Client: The target is large ribosomal subunit protein uL11 from Nitratidesulfovibrio vulgaris.

Target sequence: MAKKEVAKIKLQIPAGAANPSPPVGPALGQHGLNIMAFCKEFNAKTMEQKGMITPVVITVYADRSFSFITKTPPASVLLIKAAKLEKGSGEPNRNKVGSVTMAQVEEIAALKMPDLTAKDLEAAKRNILGTARSMGIEVK

Starting minibinder sequence: ESFYQKIYRLLRKKAKRLYREVMKYKDRDEKKMKNFIMWYKFFNEVIDELEKGEFDAEALNFALIALKEMEKIVEELKNQ

The predicted pose of the binder on its target:
């Protein structure tokens, strides 16, 4: 039976580690959703991806039920992890904050292919390289 | 009464104490009061499920998180 969508909630949640702490609990509670059910379902679905920040889109229905889909982490998060940084630079190009290898860029590009508009791996790699440059991450 | 049932009873007692305390400040911030009530309802729902079933460490942690958020709201309201 088709349910009427009334809202979408977009969050970024550590895979396998969702819990009610803000922003998750308040965002779901604002719509009357079952917070524990979501956390347990998300954790079960994403347990194998522990260590990654996972974008999730939660669809809220008029009867207070929900569904969700997960996406690959943002390219910036993947680059920070690969370069072993806590966060990227706010001022790129003057002082590089870290480095990644081309092999790591290729791995990230392949992982992000489903979320990118790129049609092939080379286009995806150029997209990732652009993101690395804007963050001040050097490619070796 | 099992060890865990004693724990759940003590946690409910703490949540009730926080509820009584937050009501002293109920008129200070309507949004924070709504958030407290959401955490209180969520806490009780989780404890209800824990009391019905086998021990669930993840669910217990969720209840403890709700208690911590309730404590934060009481402290924030006191300091307004």
């Amino acid at each position: 039976m088709a349910k009427k969508e009334v809202a979408k909630i977009k969050l970024q949640i550590p895979a396998g580690a969702a819990n009610p702490s803000p922003p998750v609990g308040p965002a779901l509670g604002q719509h009357g959703l079952n917070i524990m059910a979501f956390c347990k379902e998300f954790n079960a679905k994403t347990m194998e991806q522990k260590g990654m920040i996972t974008p999730v889109v939660i669809t809220v229905y008029a009867d207070r039920s929900f569904s969700f889909i997960t996406k690959t982490p943002p390219a910036s998060v993947l680059l920070i992890k690969a370069a072993k940084l806590e966060k990227g630079s706010g001022e790129p190009n003057r002082n590089k904050v870290g480095s990644v290898t081309m092999a790591q860029v290729e791995e990230i590009a392949a992982l992000k292919m489903p979320d990118l508009t790129a049609k092939d791996l080379e286009a995806a790699k150029r997209n990732i390289l652009g993101t690395a440059r804007s963050m001040g991450i050097e490619v070796k | 009464e099992s060890f865990y049932q004693k724990i759940y009873r003590l946690l409910r007692k703490k949540a009730k104490r926080l509820y009584r305390e937050v009501m002293k400040y109920k008129d200070r911030d309507e949004k924070k009061m709504k958030n407290f009530i959401m955490w209180y309802k969520f806490f009780n729902e989780v404890i209800d499920e824990l009391e019905k079933g086998e021990f669930d460490a993840e669910a217990l942690n969720f209840a403890l998180i709700a208690l911590k958020e309730m404590e934060k709201i009481v402290e924030e309201l006191k300091n307004q």

Consultant: Every structure and binding outcome here is a computer prediction, not a measurement.

Client: Round one puts W39V/V46W/D56W/F62I into the binder. What do the original residues touch, and what happens?

Consultant: Binder Trp39 rests on target Pro20 and Pro26, Val46 meets target Met36, Asp56 forms a salt bridge with target Lys40, and Phe62 covers target Asn19, Pro20, Met36 and Cys39. Predicted affinity falls sharply, and no reliable binding pose emerges. Losing two aromatic rings may hollow out the interface, though the added tryptophans could also interfere. The start remains the running best.

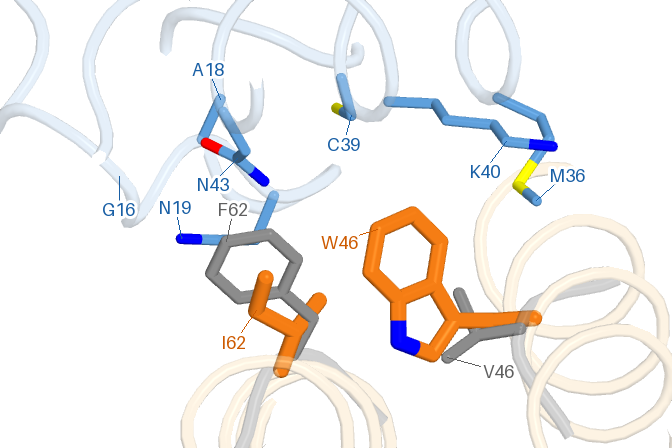
F62I and V46W near target Asn19, Met36 and Cys39, with the old binder overlaid on the new pose, old side chains gray, new ones orange and target residues blue. The close-ups each come from a single predicted structure, whose polar contacts are dashed; the text goes by what most predictions agree on, which may be fewer bonds.

Client: Round two is Q5E/Y8F/L10K/K13E, all in the binder's first helix.

Consultant: None of these positions holds a steady contact with the target. Predicted binding is weaker. The replacements make no contact either, while binder Glu58 loses its hydrogen bond to target Asn43, so any effect is presumably indirect.

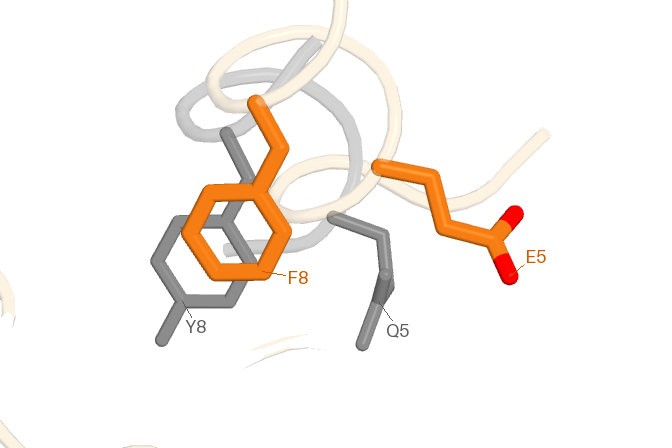
Q5E and Y8F, with no target residue close enough to show.

Client: What about F42Y alone in round three?

Consultant: Phe42, on the binder's second helix, sits against target Pro20, Ile35 and Met36. The substitution is predicted to be very harmful, leaving no dependable pose. Tyrosine adds only a hydroxyl, which suggests that this nonpolar patch lacks either room or a hydrogen-bond partner for it.

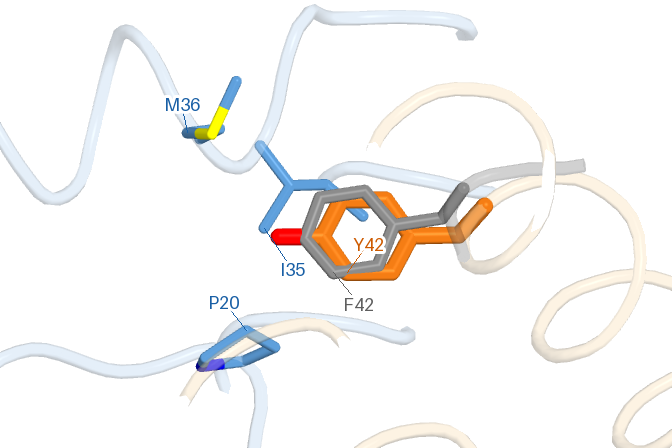
F42Y beside target Pro20, Ile35 and Met36.

Client: Round four tries F3E/R20E/Y40F/N61R.

Consultant: These binder residues have no lasting target contacts. Predicted affinity is lower. The new side chains also stay off the target, and binder Met38 slips away from target Gly29, but the contacts offer no clear explanation.

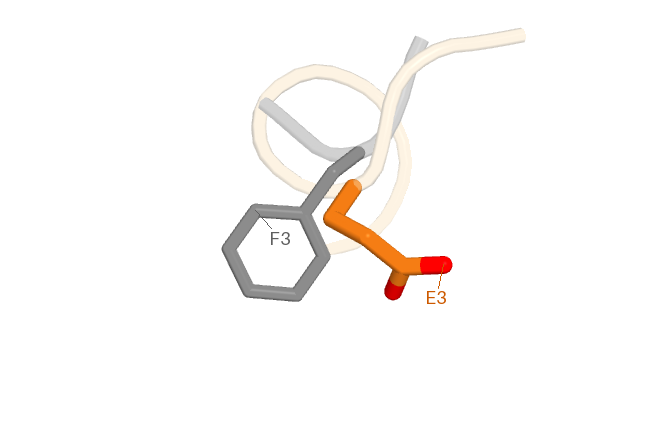
F3E, with no target residue within drawing range.

Client: How does Q5L/D29S/W39Y/F42A fare in round five?

Consultant: Binder Gln5 and Asp29 are off the interface, while Trp39 and Phe42 flank target Pro20. Predicted binding is probably weaker, so the start is kept. Binder Tyr39 hydrogen-bonds to the backbone of target Pro20, but Ala42 makes no steady contact. Despite some new packing nearby, binder Glu58 releases target Lys40 and Asn43. The missing Phe42 ring is a plausible cost, though it is not isolated here.

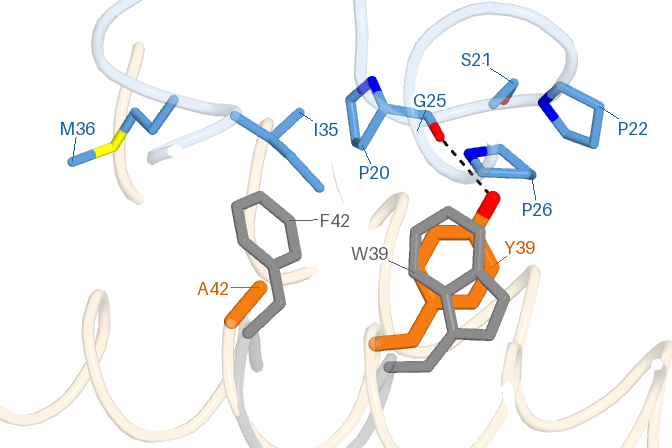
W39Y and F42A near target Pro20, Pro26, Ile35 and Met36.

Client: Round six brings D56W/E58Y/A59Y/I65N.

Consultant: Binder Asp56 and Glu58 both pair with target Lys40, Ala59 grazes target Met36, and Ile65 lies against target Asn19 and Pro20. Predicted affinity is far lower, and the binder cannot be placed with confidence. Bulky rings replacing the acids would remove charge pairing and could crowd the interface, while Asn65 offers less nonpolar surface.

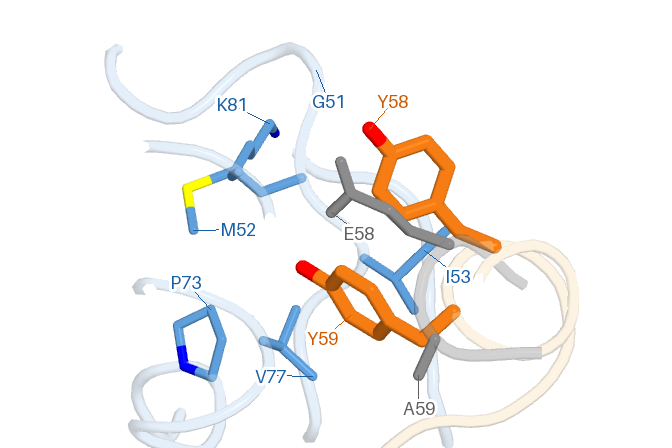
E58Y and A59Y near target Met52, Ile53 and Val77, with the old binder overlaid on the new pose.

Client: And E58D/A59F in round seven?

Consultant: Binder Glu58 reaches target Lys40 and Asn43, and Ala59 only brushes target Met36. The pair is predicted to be harmful. Binder Phe59 now leans on that methionine, but Phe62 loses it, and neither Asp58 nor Asp56 holds target Lys40. Aspartate may be too short, or the new ring may displace its neighbors.

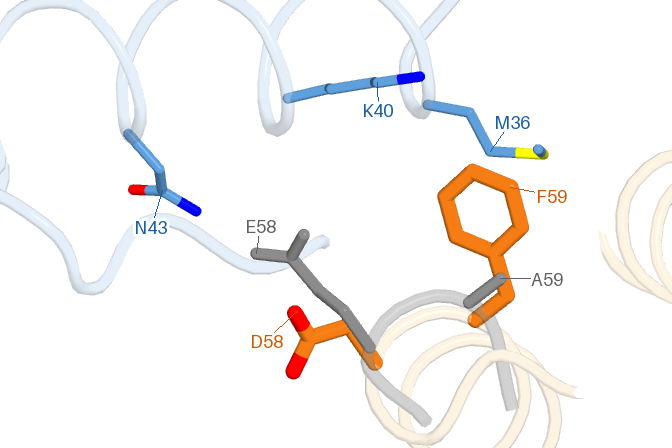
E58D and A59F beside target Met36, Lys40 and Asn43.

Client: Round eight is a single substitution, E58W.

Consultant: It replaces the same binder glutamate, the partner of target Lys40 and Asn43. Predicted binding is much weaker, with no trustworthy pose. Tryptophan cannot form a salt bridge and is probably too bulky for this polar edge.

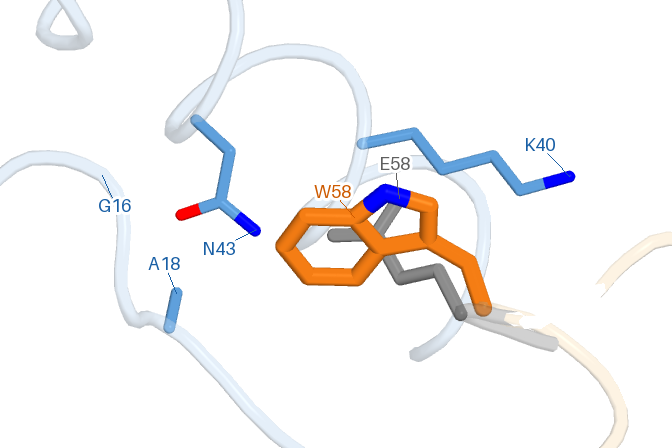
E58W with target Gly16, Ala18, Lys40 and Asn43.

Client: Round nine combines F42Y/E58D/A59Y/F62Q.

Consultant: Binder Phe42 and Phe62 share target Pro20 and Met36, with Ala59 alongside and Glu58 at target Lys40. Predicted affinity falls steeply, and no convincing complex forms. F42Y was enough for that on its own, so the other substitutions cannot be judged.

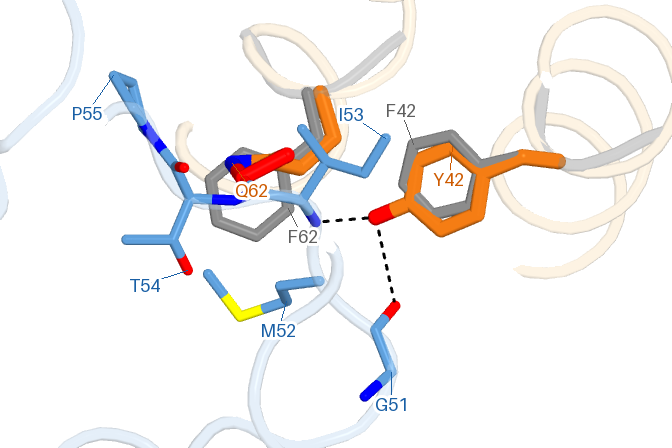
F62Q and F42Y near target Met52, Ile53 and Pro55, with the old binder overlaid on the new pose.

Client: What does Q5L/W39Y do in round ten?

Consultant: Binder Gln5 has no steady partner, and Trp39 lies on target Pro20 and Pro26. Predicted affinity rises, making this the running best. Binder Tyr39 still packs against target Pro20 and adds a hydrogen bond to its backbone. Binder Asn35, Met38 and Glu69 gain packing against target Pro26, Gly25 and Ser21, respectively. Since Leu5 stays off the target, the tyrosine is the likelier cause, though it is not tested alone. Round five included both substitutions, which points to F42A or D29S as the probable liability there.

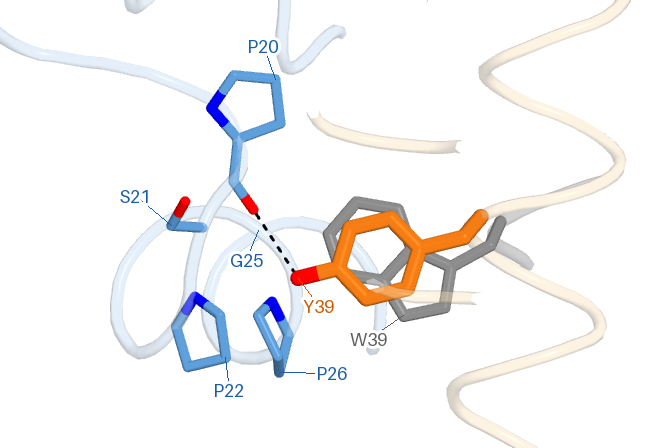
W39Y beside target Pro20, Ser21, Gly25 and Pro26.

Client: Round eleven applies Y39T/F42W to that design.

Consultant: Binder Tyr39 supplies the backbone hydrogen bond, and Phe42 covers target Pro20, Ile35 and Met36. Predicted binding is far weaker, and the pose is uncertain. Threonine is probably too short to reach that backbone, and tryptophan may overfill the neighboring patch.

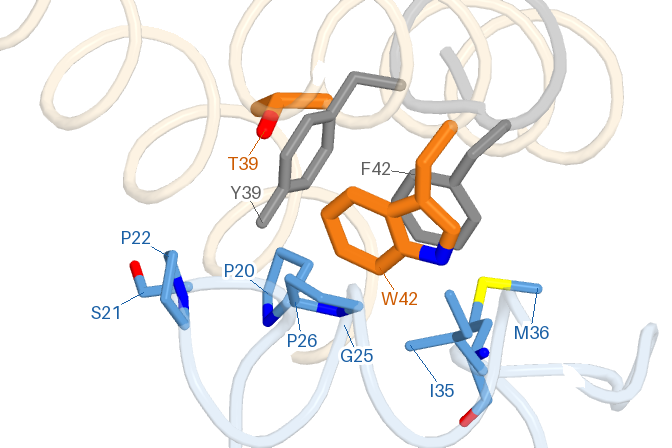
F42W and Y39T near target Pro20, Pro26, Ile35 and Met36.

Client: Round twelve is E1S.

Consultant: Glu1, at the binder's amino terminus, makes no steady target contact. The substitution is predicted to be helpful and joins the running best. Ser1 makes none either, so the contacts do not explain the gain.

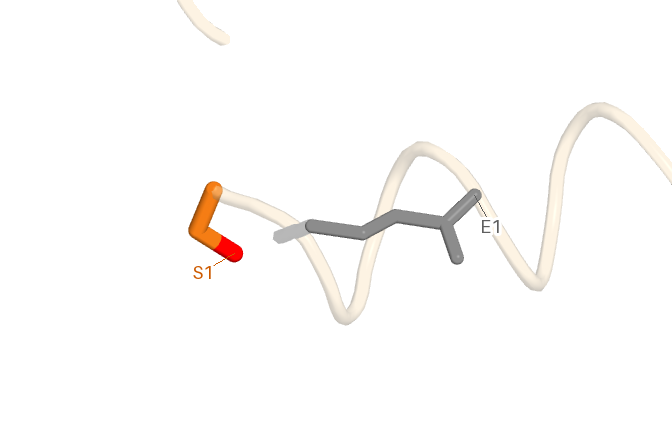
E1S, with the old binder overlaid on the new pose and no target residue nearby.

Client: What happens with F62A/I65W in round thirteen?

Consultant: On the binder's third helix, Phe62 spans target Asn19, Pro20, Met36 and Cys39, and Ile65 follows the target loop from Asn19 to Ser21. Predicted affinity is much lower, without a credible pose. Alanine likely leaves a cavity that a tryptophan one turn away cannot fill.

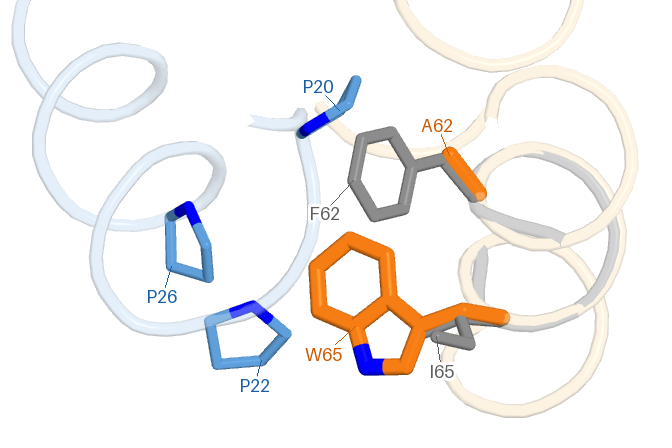
F62A and I65W near target Pro20, Pro22 and Pro26, with the old binder overlaid on the new pose.

Client: Round fourteen tries F3Y/L5N/N35D/N44H.

Consultant: Of these binder residues, only Asn35 touches the target, at Pro26. Predicted affinity is about the same, and the running best stands. Asp35, similar in shape, keeps that contact, and binder Met38 picks up target Ile35. Leu5 appears dispensable, which fits Tyr39 driving round ten.

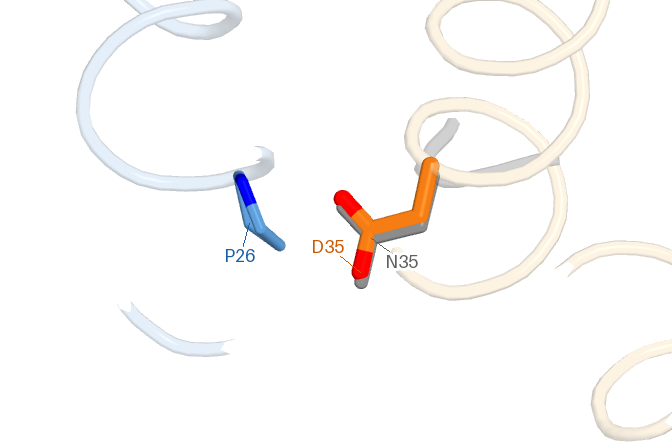
N35D beside target Pro26.

Client: Round fifteen takes F62I by itself.

Consultant: Binder Phe62 bridges the target's loop, at Asn19 and Pro20, and its helix, at Met36 and Cys39. Predicted affinity falls. Of those partners, Ile62 retains only Pro20, and binder Glu58 loses its salt bridge to target Lys40. Being hydrophobic seems insufficient here, as the ring's length and flat face probably let it reach both sides.

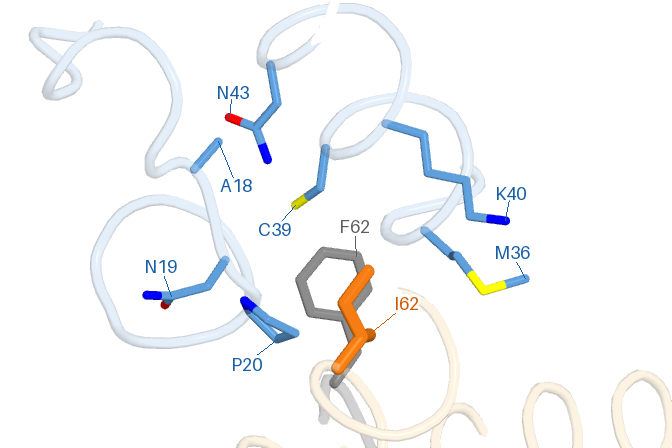
F62I among target Asn19, Pro20, Met36 and Cys39.

Client: And N35W/Y39I/D56Q/E69Y in round sixteen?

Consultant: Binder Asn35, Tyr39 and Asp56 engage target Pro26, Pro20 and Lys40, respectively, while Glu69 hydrogen-bonds to target Ser21 and touches Pro22. Together the substitutions are predicted to be very harmful, and no reliable pose remains. Isoleucine cannot make the tyrosine's hydrogen bond, nor glutamine the salt bridge, but the blame cannot be apportioned.

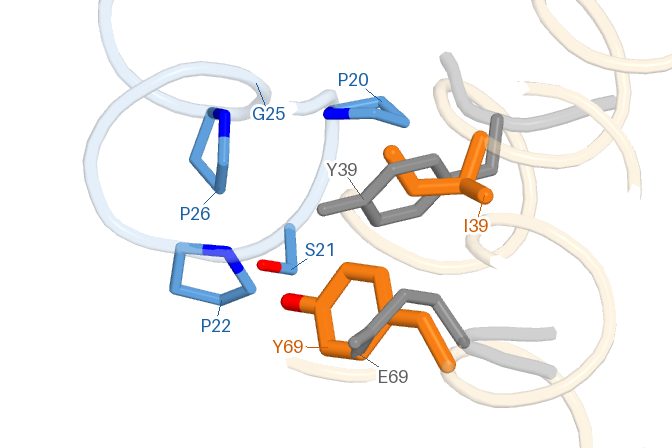
E69Y and Y39I near target Pro20, Ser21, Pro22 and Pro26.

Client: Round seventeen reverses a charge with K16E.

Consultant: Binder Lys16 sits on the first helix, off the interface. The substitution is predicted to be harmless but brings no clear gain, so it is not kept. Glu16 also has no target partner, which probably explains the indifference.

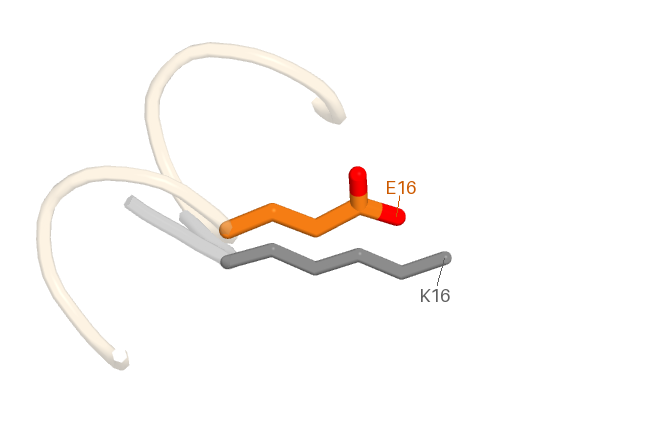
K16E, with no target residue close enough to draw.

Client: Round eighteen is M23Q/N35D/E45Q/N61K.

Consultant: Only binder Asn35 has a steady contact, again with target Pro26. Predicted binding is essentially unchanged, and the running best stays. Asp35 preserves that packing. Binder Glu58 loses its salt bridge to target Lys40, suggesting that this pairing is not essential.

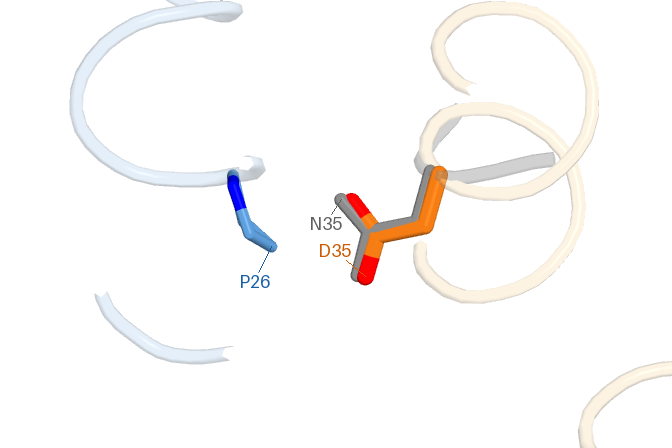
N35D next to target Pro26.

Client: What about K13E/K16E/V46A/E69W in round nineteen?

Consultant: The two binder lysines are off the interface, Val46 touches target Met36, and Glu69 meets target Ser21 and Pro22. Predicted binding is stronger, and this becomes the running best. Binder Trp69 packs against the same pair and still hydrogen-bonds to Ser21. Binder Ala46 hardly reaches target Met36, but Ala59 now settles against it, and Met38 gains target Ile35. The binder's Glu58 salt bridge is lost. A broad ring may suit the proline, and a smaller residue at binder position 46 may allow a closer approach, but neither is isolated.

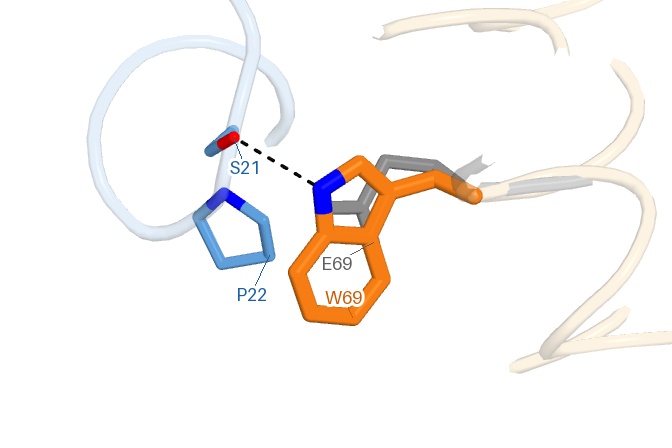
E69W beside target Ser21 and Pro22.

Client: Which design is best overall?

Consultant: That one, carrying E1S/Q5L/K13E/K16E/W39Y/V46A/E69W. Its predicted affinity is far higher than the start's, and its interface is modelled with confidence.

Final sequence: SSFYLKIYRLLREKAERLYREVMKYKDRDEKKMKNFIMYYKFFNEAIDELEKGEFDAEALNFALIALKWMEKIVEELKNQ

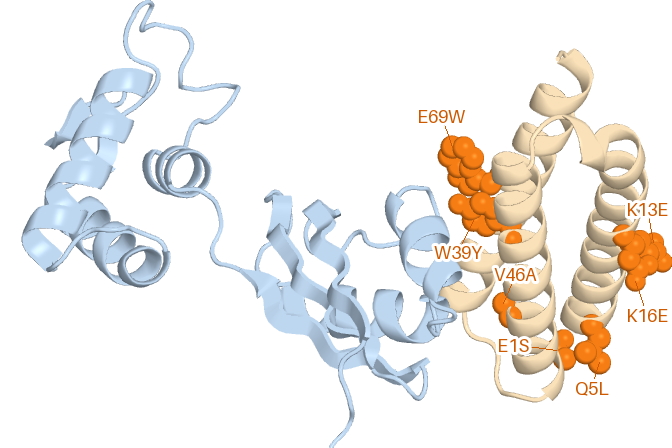
The whole final complex, with the target pale blue, the binder pale orange and side chains that differ from the start as orange spheres.

Client: So what does this target want from a binder?

Consultant: The predictions favor a nonpolar center over target Pro20 and Met36, carried by phenylalanines at binder positions 42 and 62. Along the target's proline-rich stretch, they favor rings that can both pack and donate a hydrogen bond: binder Tyr39 at the backbone of Pro20 and Trp69 at Ser21 and Pro22, although each arrived with other substitutions. Binder Met38 and Ile65 add nonpolar packing, and position 35 accepts asparagine or aspartate. The best design has small residues at 46 and 59 beside target Met36, and keeps an acid at 56 for target Lys40.

The clearest things to avoid in the binder are tyrosine at 42, isoleucine at 62 and tryptophan at 58, each predicted to be harmful alone. At 58, bulk is the likelier problem, since the salt bridge appears expendable. Combined substitutions also argue, less directly, against resizing Phe42, short branched residues at 39 and large rings at 56 or 59.